# Substitutions in a minibinder against an EthD domain-containing protein

A helix-borne tryptophan marked the binding site on the EthD domain-containing protein from *Auricularia subglabra*, where helices and strands together presented a largely hydrophobic surface. All structures and changes in binding described here were predicted by computation, and none was measured.

Target sequence: MPQLVKLSLYIKRKEGVSMEFFHKHWSGEHAKIIMGLPIAQKVLVKYCQYHVNSQQLAALSAITKPVHFDGVAEFWGRSYEDLAAFISDPEFIRLVWPDGEKFLDTAASEAFIGYEAVKHEVKVESEM

Starting 66-residue minibinder: SEERRREAQRIYERFKPYMELYKREMGKSYPFWARILLQLFYEAVVHKYGEEGLRLYRRLVRVARR

This is the structural model for those sequences.
């Protein structure tokens, strides 16, 4: 099985945007735009959003170093070329880049590029 | 090798128009995405294709920063 590559975007909420709007827009309309792109159907293997619990994070700041991200966007692809094609697709640029400006502080956001080494995983298909 | 050089050049040619569009129309507004594209291009060519990849990466960085 080929090893997947991953782009992780550690994102910060834009100043003046409420936590409620940030999480709702990111999970809703922003994700809908991305998953509606033909390029996503062609090259994107997996897309996840990690939504940070800001209230619990503040409590942890007393005992750990502070973390200043509000979420992590995670994209898996079969190659770095495929992830680059995804981010640079004309429709991605036209629709996703501007939509991000509604809720992201991109100057405070960071990107990591790498891969995952899965050590354990089970299917959770028969849940409640 | 010659095959690696051709592959690196094909990847460069694929990215060049998007970086030129970025420079002309979107680069001042979306530096975050430009950095991500440069990082992805670096991983796609430099670590895989060595010296030729590095040369092409440097050319693309020049396009992106202009």
């Amino acid at each position: 099985m080929p090893q997947l590559v991953k782009l992780s975007l550690y994102i910060k909420r834009k100043e003046g945007v409420s936590m409620e709007f940030f999480h709702k827009h990111w999970s809703g309309e922003h994700a809908k735009i991305i998953m509606g792109l033909p390029i996503a159907q062609k090259v994107l293997v997996k897309y996840c959003q990690y939504h940070v619990n800001s209230q619990q994070l503040a409590a942890l700041s007393a005992i750990t170093k502070p973390v200043h991200f509000d979420g992590v966007a995670e994209f898996w692809g079969r190659s770095y070329e495929d992830l680059a094609a995804f981010i640079s697709d004309p429709e991605f640029i036209r629709l996703v880049w501007p939509d991000g400006e509604k809720f992201l502080d991109t100057a405070a956001s960071e990107a990591f590029i790498g891969y995952e080494a899965v050590k354990h995983e089970v299917k959770v298909e028969s849940e409640m | 090798s010659e095959e690696r050089r051709r592959e690196a050049q094909r990847i460069y040619e694929r990215f060049k128009p998007y970086m030129e569009l970025y420079k002309r129309e979107m680069g001042k507004s979306y530096p975050f995405w430009a950095r991500i594209l440069l990082q992805l291009f670096y991983e796609a060519v430099v670590h895989k294709y060595g010296e030729e990849g590095l040369r092409l990466y440097r050319r693309l960085v020049r396009v992106a920063r202009r």

In the starting model, the binder's second helix placed W33, I36 and L40 against hydrophobic target residues including L7, L9, I87, W97 and I113. Its first helix ran past target E81, A84, S88 and I93. Each variant was built on and compared with the current lead, initially the starting design.

## R35K

R35K left predicted binding essentially unchanged. R35, on the second helix, had only grazed target T106 and S109, and lysine kept the charge without making a lasting contact.

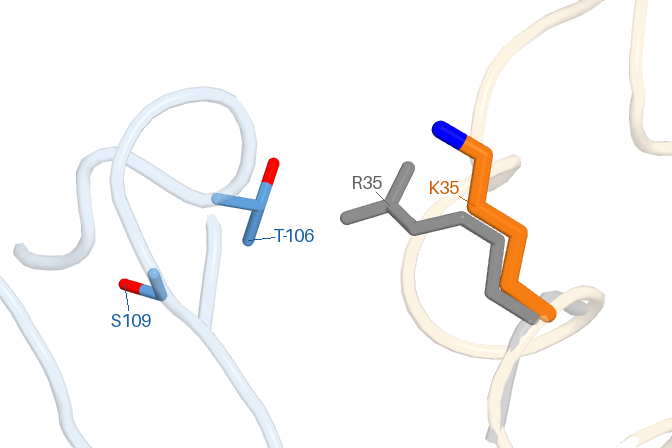
R35K beside target T106 and S109, with the old side chain gray, the new one orange and target residues blue. Each close-up shows one of several predicted models, with close polar atoms joined by dashes; the text goes by what most predictions agree on, which may be fewer bonds.

## R14E

With R14E, the modelled interface neither improved nor deteriorated. The first-helix arginine had brushed target E81 and A85, whereas glutamate held no contact. The position was probably too peripheral in this design for charge reversal to matter.

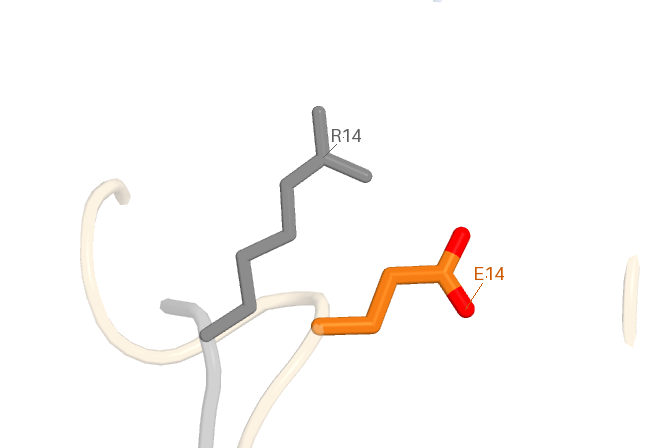
R14E, with the old binder laid onto the new pose and no target residue close enough to be drawn.

## Y18I

Y18I was predicted to bind about as well as the current lead. Isoleucine kept the tyrosine's contact with target S88 but lost P90, suggesting that the first helix did not need an aromatic ring here.

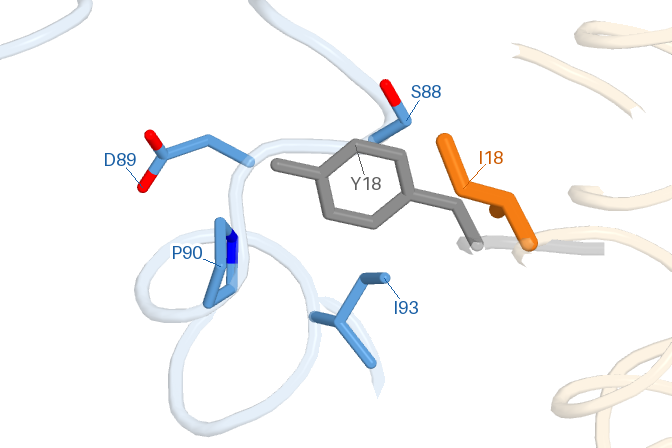
Y18I near target S88, P90 and I93.

## F15M/Y30F/E43S

F15M/Y30F/E43S was predicted to weaken binding. M15 lost the phenylalanine's packing against target A84, while F30 stayed on target W97, P98 and E101, and S43 on target Y80. Looser first-helix packing may have contributed, but no substitution could be singled out.

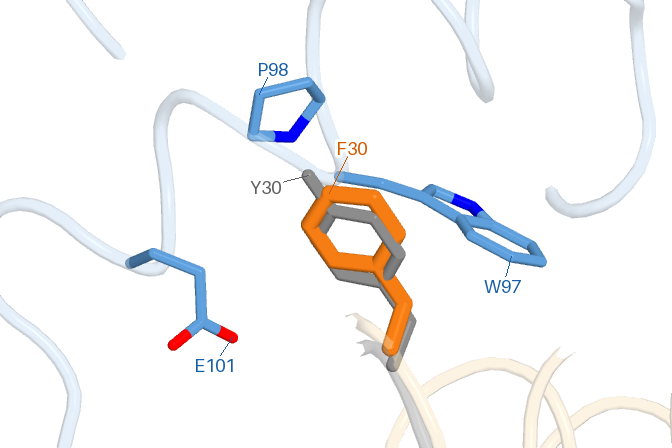
Y30F against target W97, P98 and E101.

## L40Y

L40Y gave a poorer predicted binder. Tyrosine retained the leucine's contacts with target L83, A84, I87 and I113 and added L7, but binder Y22 and Y30 no longer packed on target W97. A bulky ring with a polar hydroxyl plausibly fitted this hydrophobic patch badly and shifted the binder.

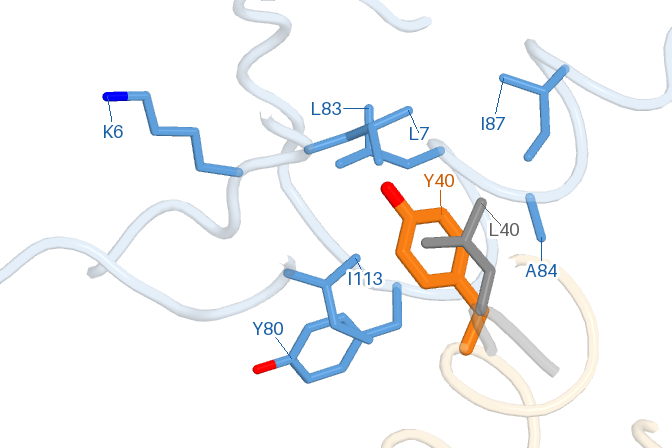
L40Y among target L7, L83, A84, I87 and I113.

## R14Q

Predicted binding held steady with R14Q. Glutamine skimmed target E81 and lost the arginine's faint contact with A85. Positive, negative and neutral side chains had thus performed alike here.

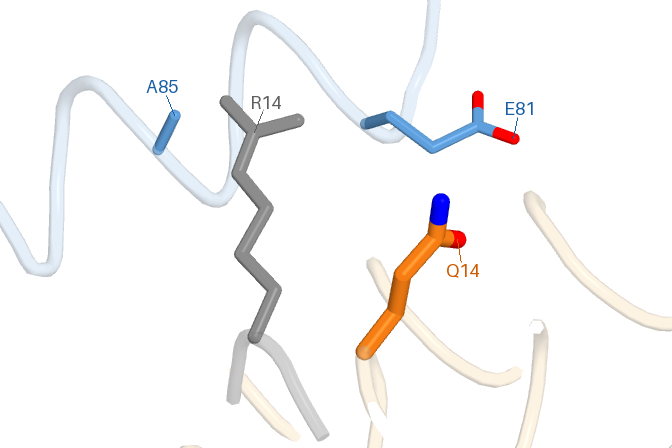
R14Q near target E81 and A85.

## Q39S

Q39S made no appreciable difference to predicted binding. The second-helix glutamine had packed against I113 on a target strand, which the shorter serine scarcely reached. That contact apparently contributed little.

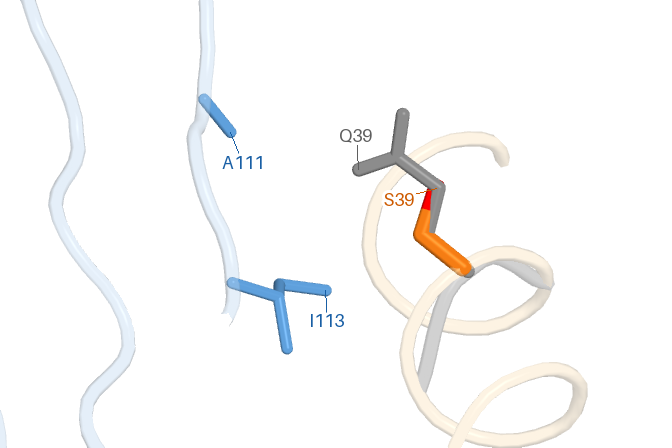
Q39S beside target A111 and I113.

## I11F/Y30F/L40Y

I11F/Y30F/L40Y was expected to be a much weaker binder. The original residues had rested on target E81, the W97 region and the patch around I87, respectively, but the variant could not be placed reliably, so its contacts were unknown. L40Y had been unfavorable alone, although the larger decline could not be assigned to it.

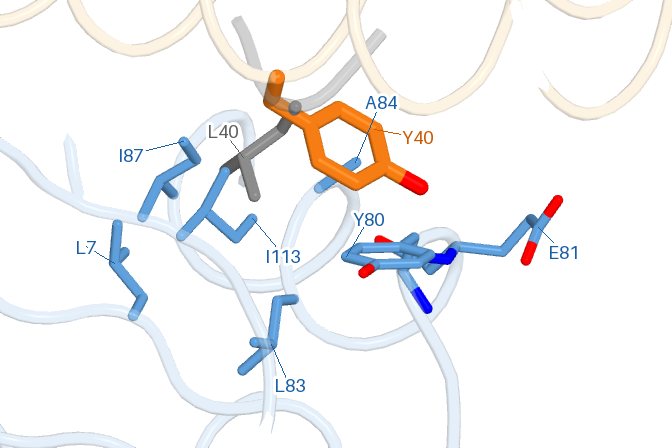
L40Y with target L83, A84, I87 and I113.

## I11V

I11V was neutral for predicted binding. Valine, one carbon smaller than isoleucine, preserved the first helix's packing against target E81.

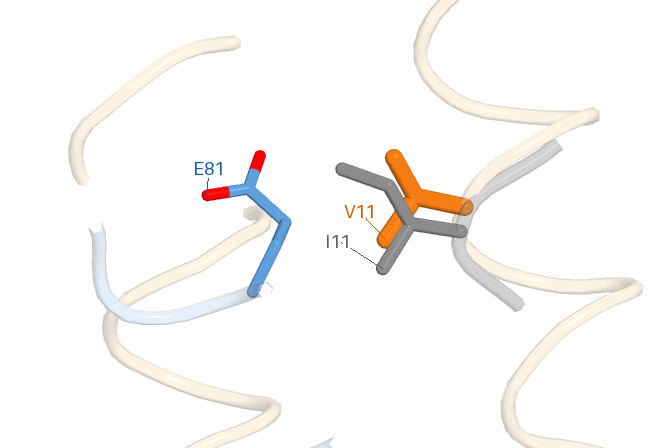
I11V next to target E81.

## I11F

I11F also left the modelled interface about as good as before. Phenylalanine still packed on target E81, and binder H47 gained a contact with target Y80. Position 11 evidently accepted hydrophobic side chains of varied size.

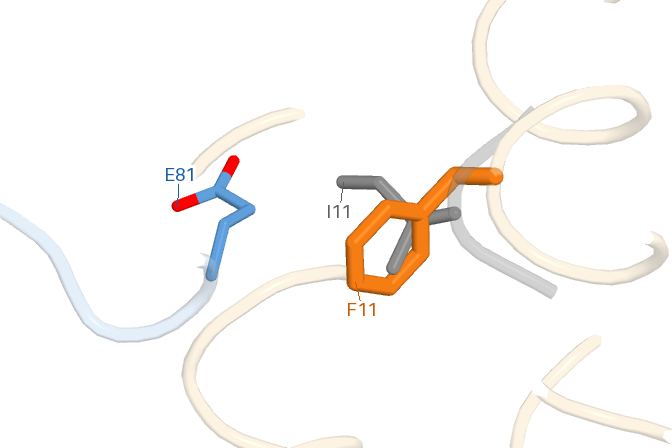
I11F next to target E81.

## W33P/R35K/A44M

Predicted binding was weaker with W33P/R35K/A44M. W33 had spanned target L9, I87, F92 and W97, of which proline kept only W97. K35 made no persistent contact, and M44 met target Y80 and E81 as alanine had. Proline removes a large hydrophobic surface and tends to disrupt helices, making it the likeliest cause, though it was not tested alone.

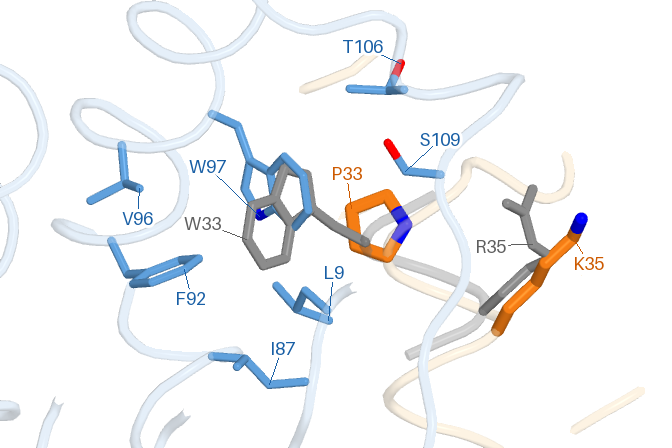
W33P and R35K with target L9, I87, F92, W97, T106 and S109.

## E43Q

E43Q produced a comparable predicted binder. Glutamine remained on target Y80 and also reached I113, so the negative charge at this second-helix position seemed dispensable.

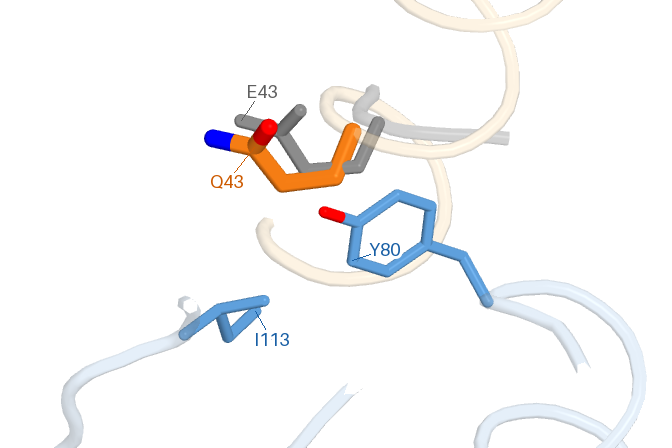
E43Q with target Y80 and I113.

## A44M

A44M alone was predicted to strengthen binding greatly and became the current lead. Methionine had the same target partners as alanine, Y80 and E81, but its long, flexible side chain probably covered them more fully. Binder L21 also gained packing on target I93, and Y22 a hydrogen bond to the target I87 backbone. Both contacts had appeared in poorer variants, so they could not by themselves explain the gain. The result further implicated W33P in the preceding triple substitution.

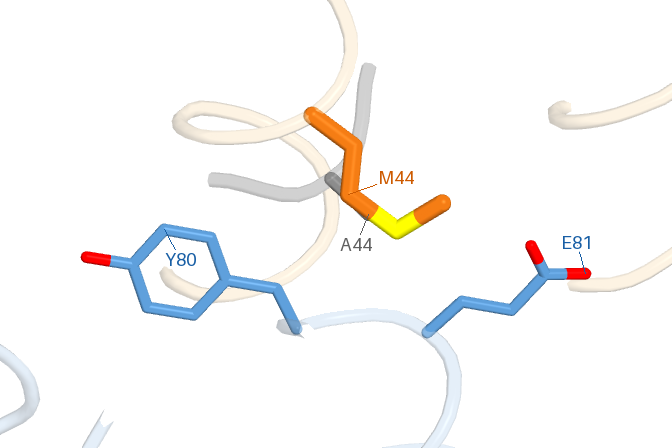
A44M against target Y80 and E81.

## L21R/Y22I/Q39M

The modelled interface improved with L21R/Y22I/Q39M, which was carried forward on top of A44M. On the first helix, R21 kept the leucine's contact with target I93, added P90 and hydrogen-bonded to the S88 backbone. I22 retained only target S88, giving up I93 and the tyrosine's packing and hydrogen bond at I87. M39 extended from target I113 to F112, consistent with a nonpolar side chain suiting that strand. The individual contributions were not separated.

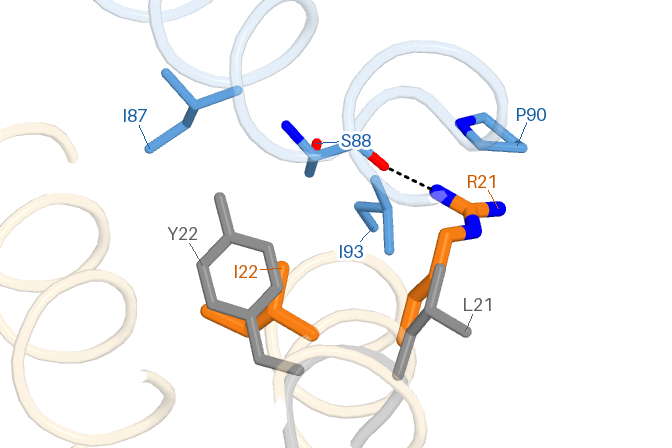
L21R and Y22I near target I87, S88, P90 and I93.

## E25D

E25D had little effect on predicted binding. The shorter aspartate kept both the glutamate's charge and its first-helix contact with target I93.

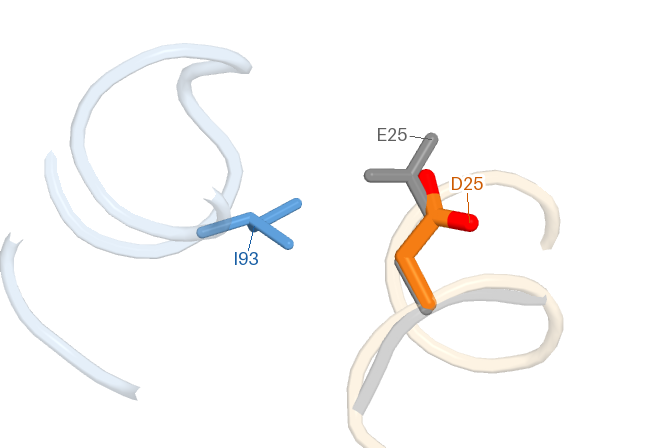
E25D beside target I93.

## Y18R

Y18R was expected to be a stronger binder and became the current lead. Tyrosine had packed on target A84, A85 and S88. Arginine kept S88 and reached E81, packing against it and forming a salt bridge. Because isoleucine had made no difference in the starting design, the gain more likely came from charge pairing than from removing the ring.

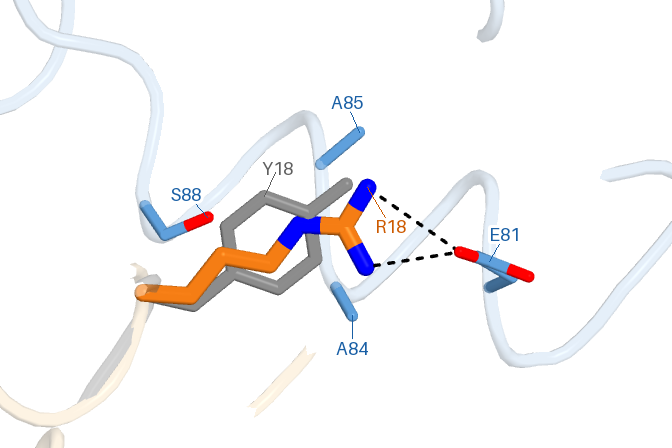
Y18R with target E81, A84, A85 and S88.

## R21E

R21E was predicted to weaken binding sharply. Glutamate kept the contact with target I93 but lost P90. That loss alone seemed small for such a decline, and repulsion from the acidic target residues flanking P90, D89 and E91, may have added to it. The current lead retained R21.

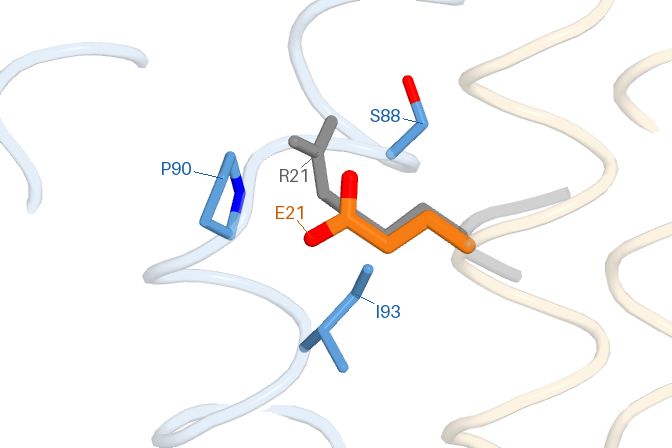
R21E near target S88, P90 and I93.

## F32Y

F32Y gave about the same predicted binding and was not adopted. Tyrosine preserved the second-helix packing on target T106, S109 and E110 and added a hydrogen bond to the E110 backbone. That bond may only have offset the cost of removing water from the hydroxyl.

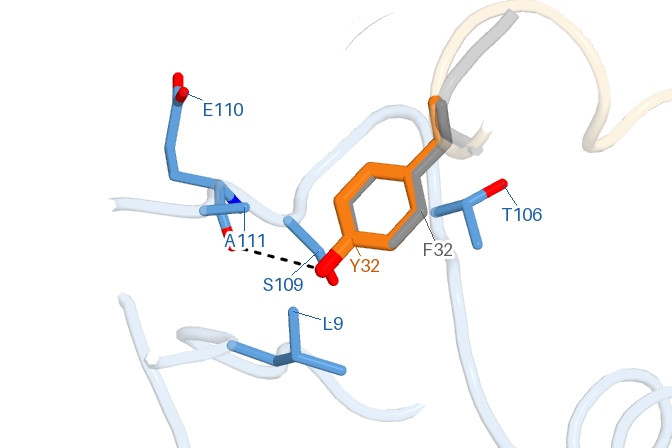
F32Y with target T106, S109 and E110.

## F15Y/F32M/L37H

The modelled interface deteriorated markedly with F15Y/F32M/L37H. Y15 kept target A84 but lost E81, and M32 kept target T106 while exchanging S109 and E110 for W97. Replacing L37 with histidine moved that contact from target A84 to I87 and S88. Binder R14 and R18 also lost their packing on target E81. A polar histidine against hydrophobic surface and the loss of the ring at position 32 were both plausible causes, but neither was isolated.

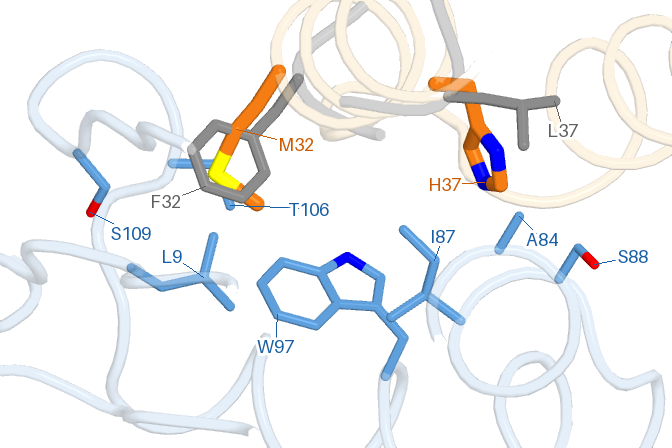
F32M and L37H with target A84, I87, S88, W97, T106 and S109.

## Final design

The best design overall carried Y18R/L21R/Y22I/Q39M/A44M. Its interface was modelled with confidence, and its predicted binding was far stronger than that of the starting design.

Final sequence: SEERRREAQRIYERFKPRMERIKREMGKSYPFWARILLMLFYEMVVHKYGEEGLRLYRRLVRVARR

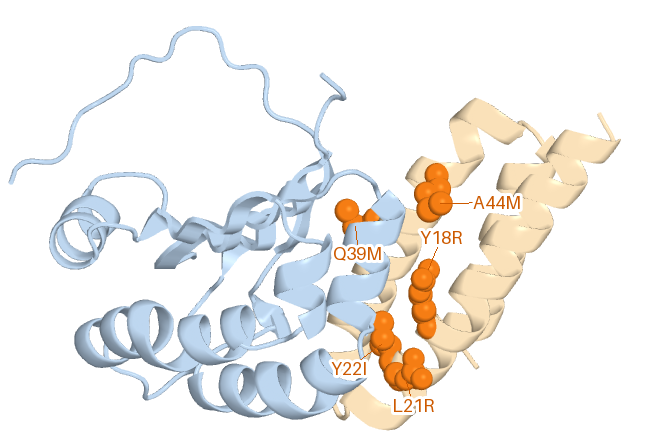
The final complex, with the target pale blue, the binder pale orange and side chains that differ from the start shown as orange spheres.

## What the target wants from a binder

The predictions favored a hydrophobic second helix. In the final model, binder W33 contacted target L9, I87, F92 and W97, supported by M26, I36, L37 and L40. Methionine at position 44, against target Y80 and E81, gave the largest predicted gain from a single substitution. Position 32 accepted either phenylalanine or tyrosine. M39 and I22 belonged to a favorable combination, but their separate value remained unknown.

On the first helix, the predictions favored arginine at position 18, paired with target E81, and at position 21, beside target P90 and I93. Binder R14 also formed a salt bridge with target E81 in the final model, although it had been replaceable in the starting design. Positions 11, 25, 35 and 43 tolerated the single substitutions tried.

The clearest choices to avoid for predicted binding were glutamate at position 21 and tyrosine at position 40. Proline at 33, methionine at 32, histidine at 37 and replacements for F15 or Y30 appeared only in unfavorable combinations, so the evidence against each was less direct.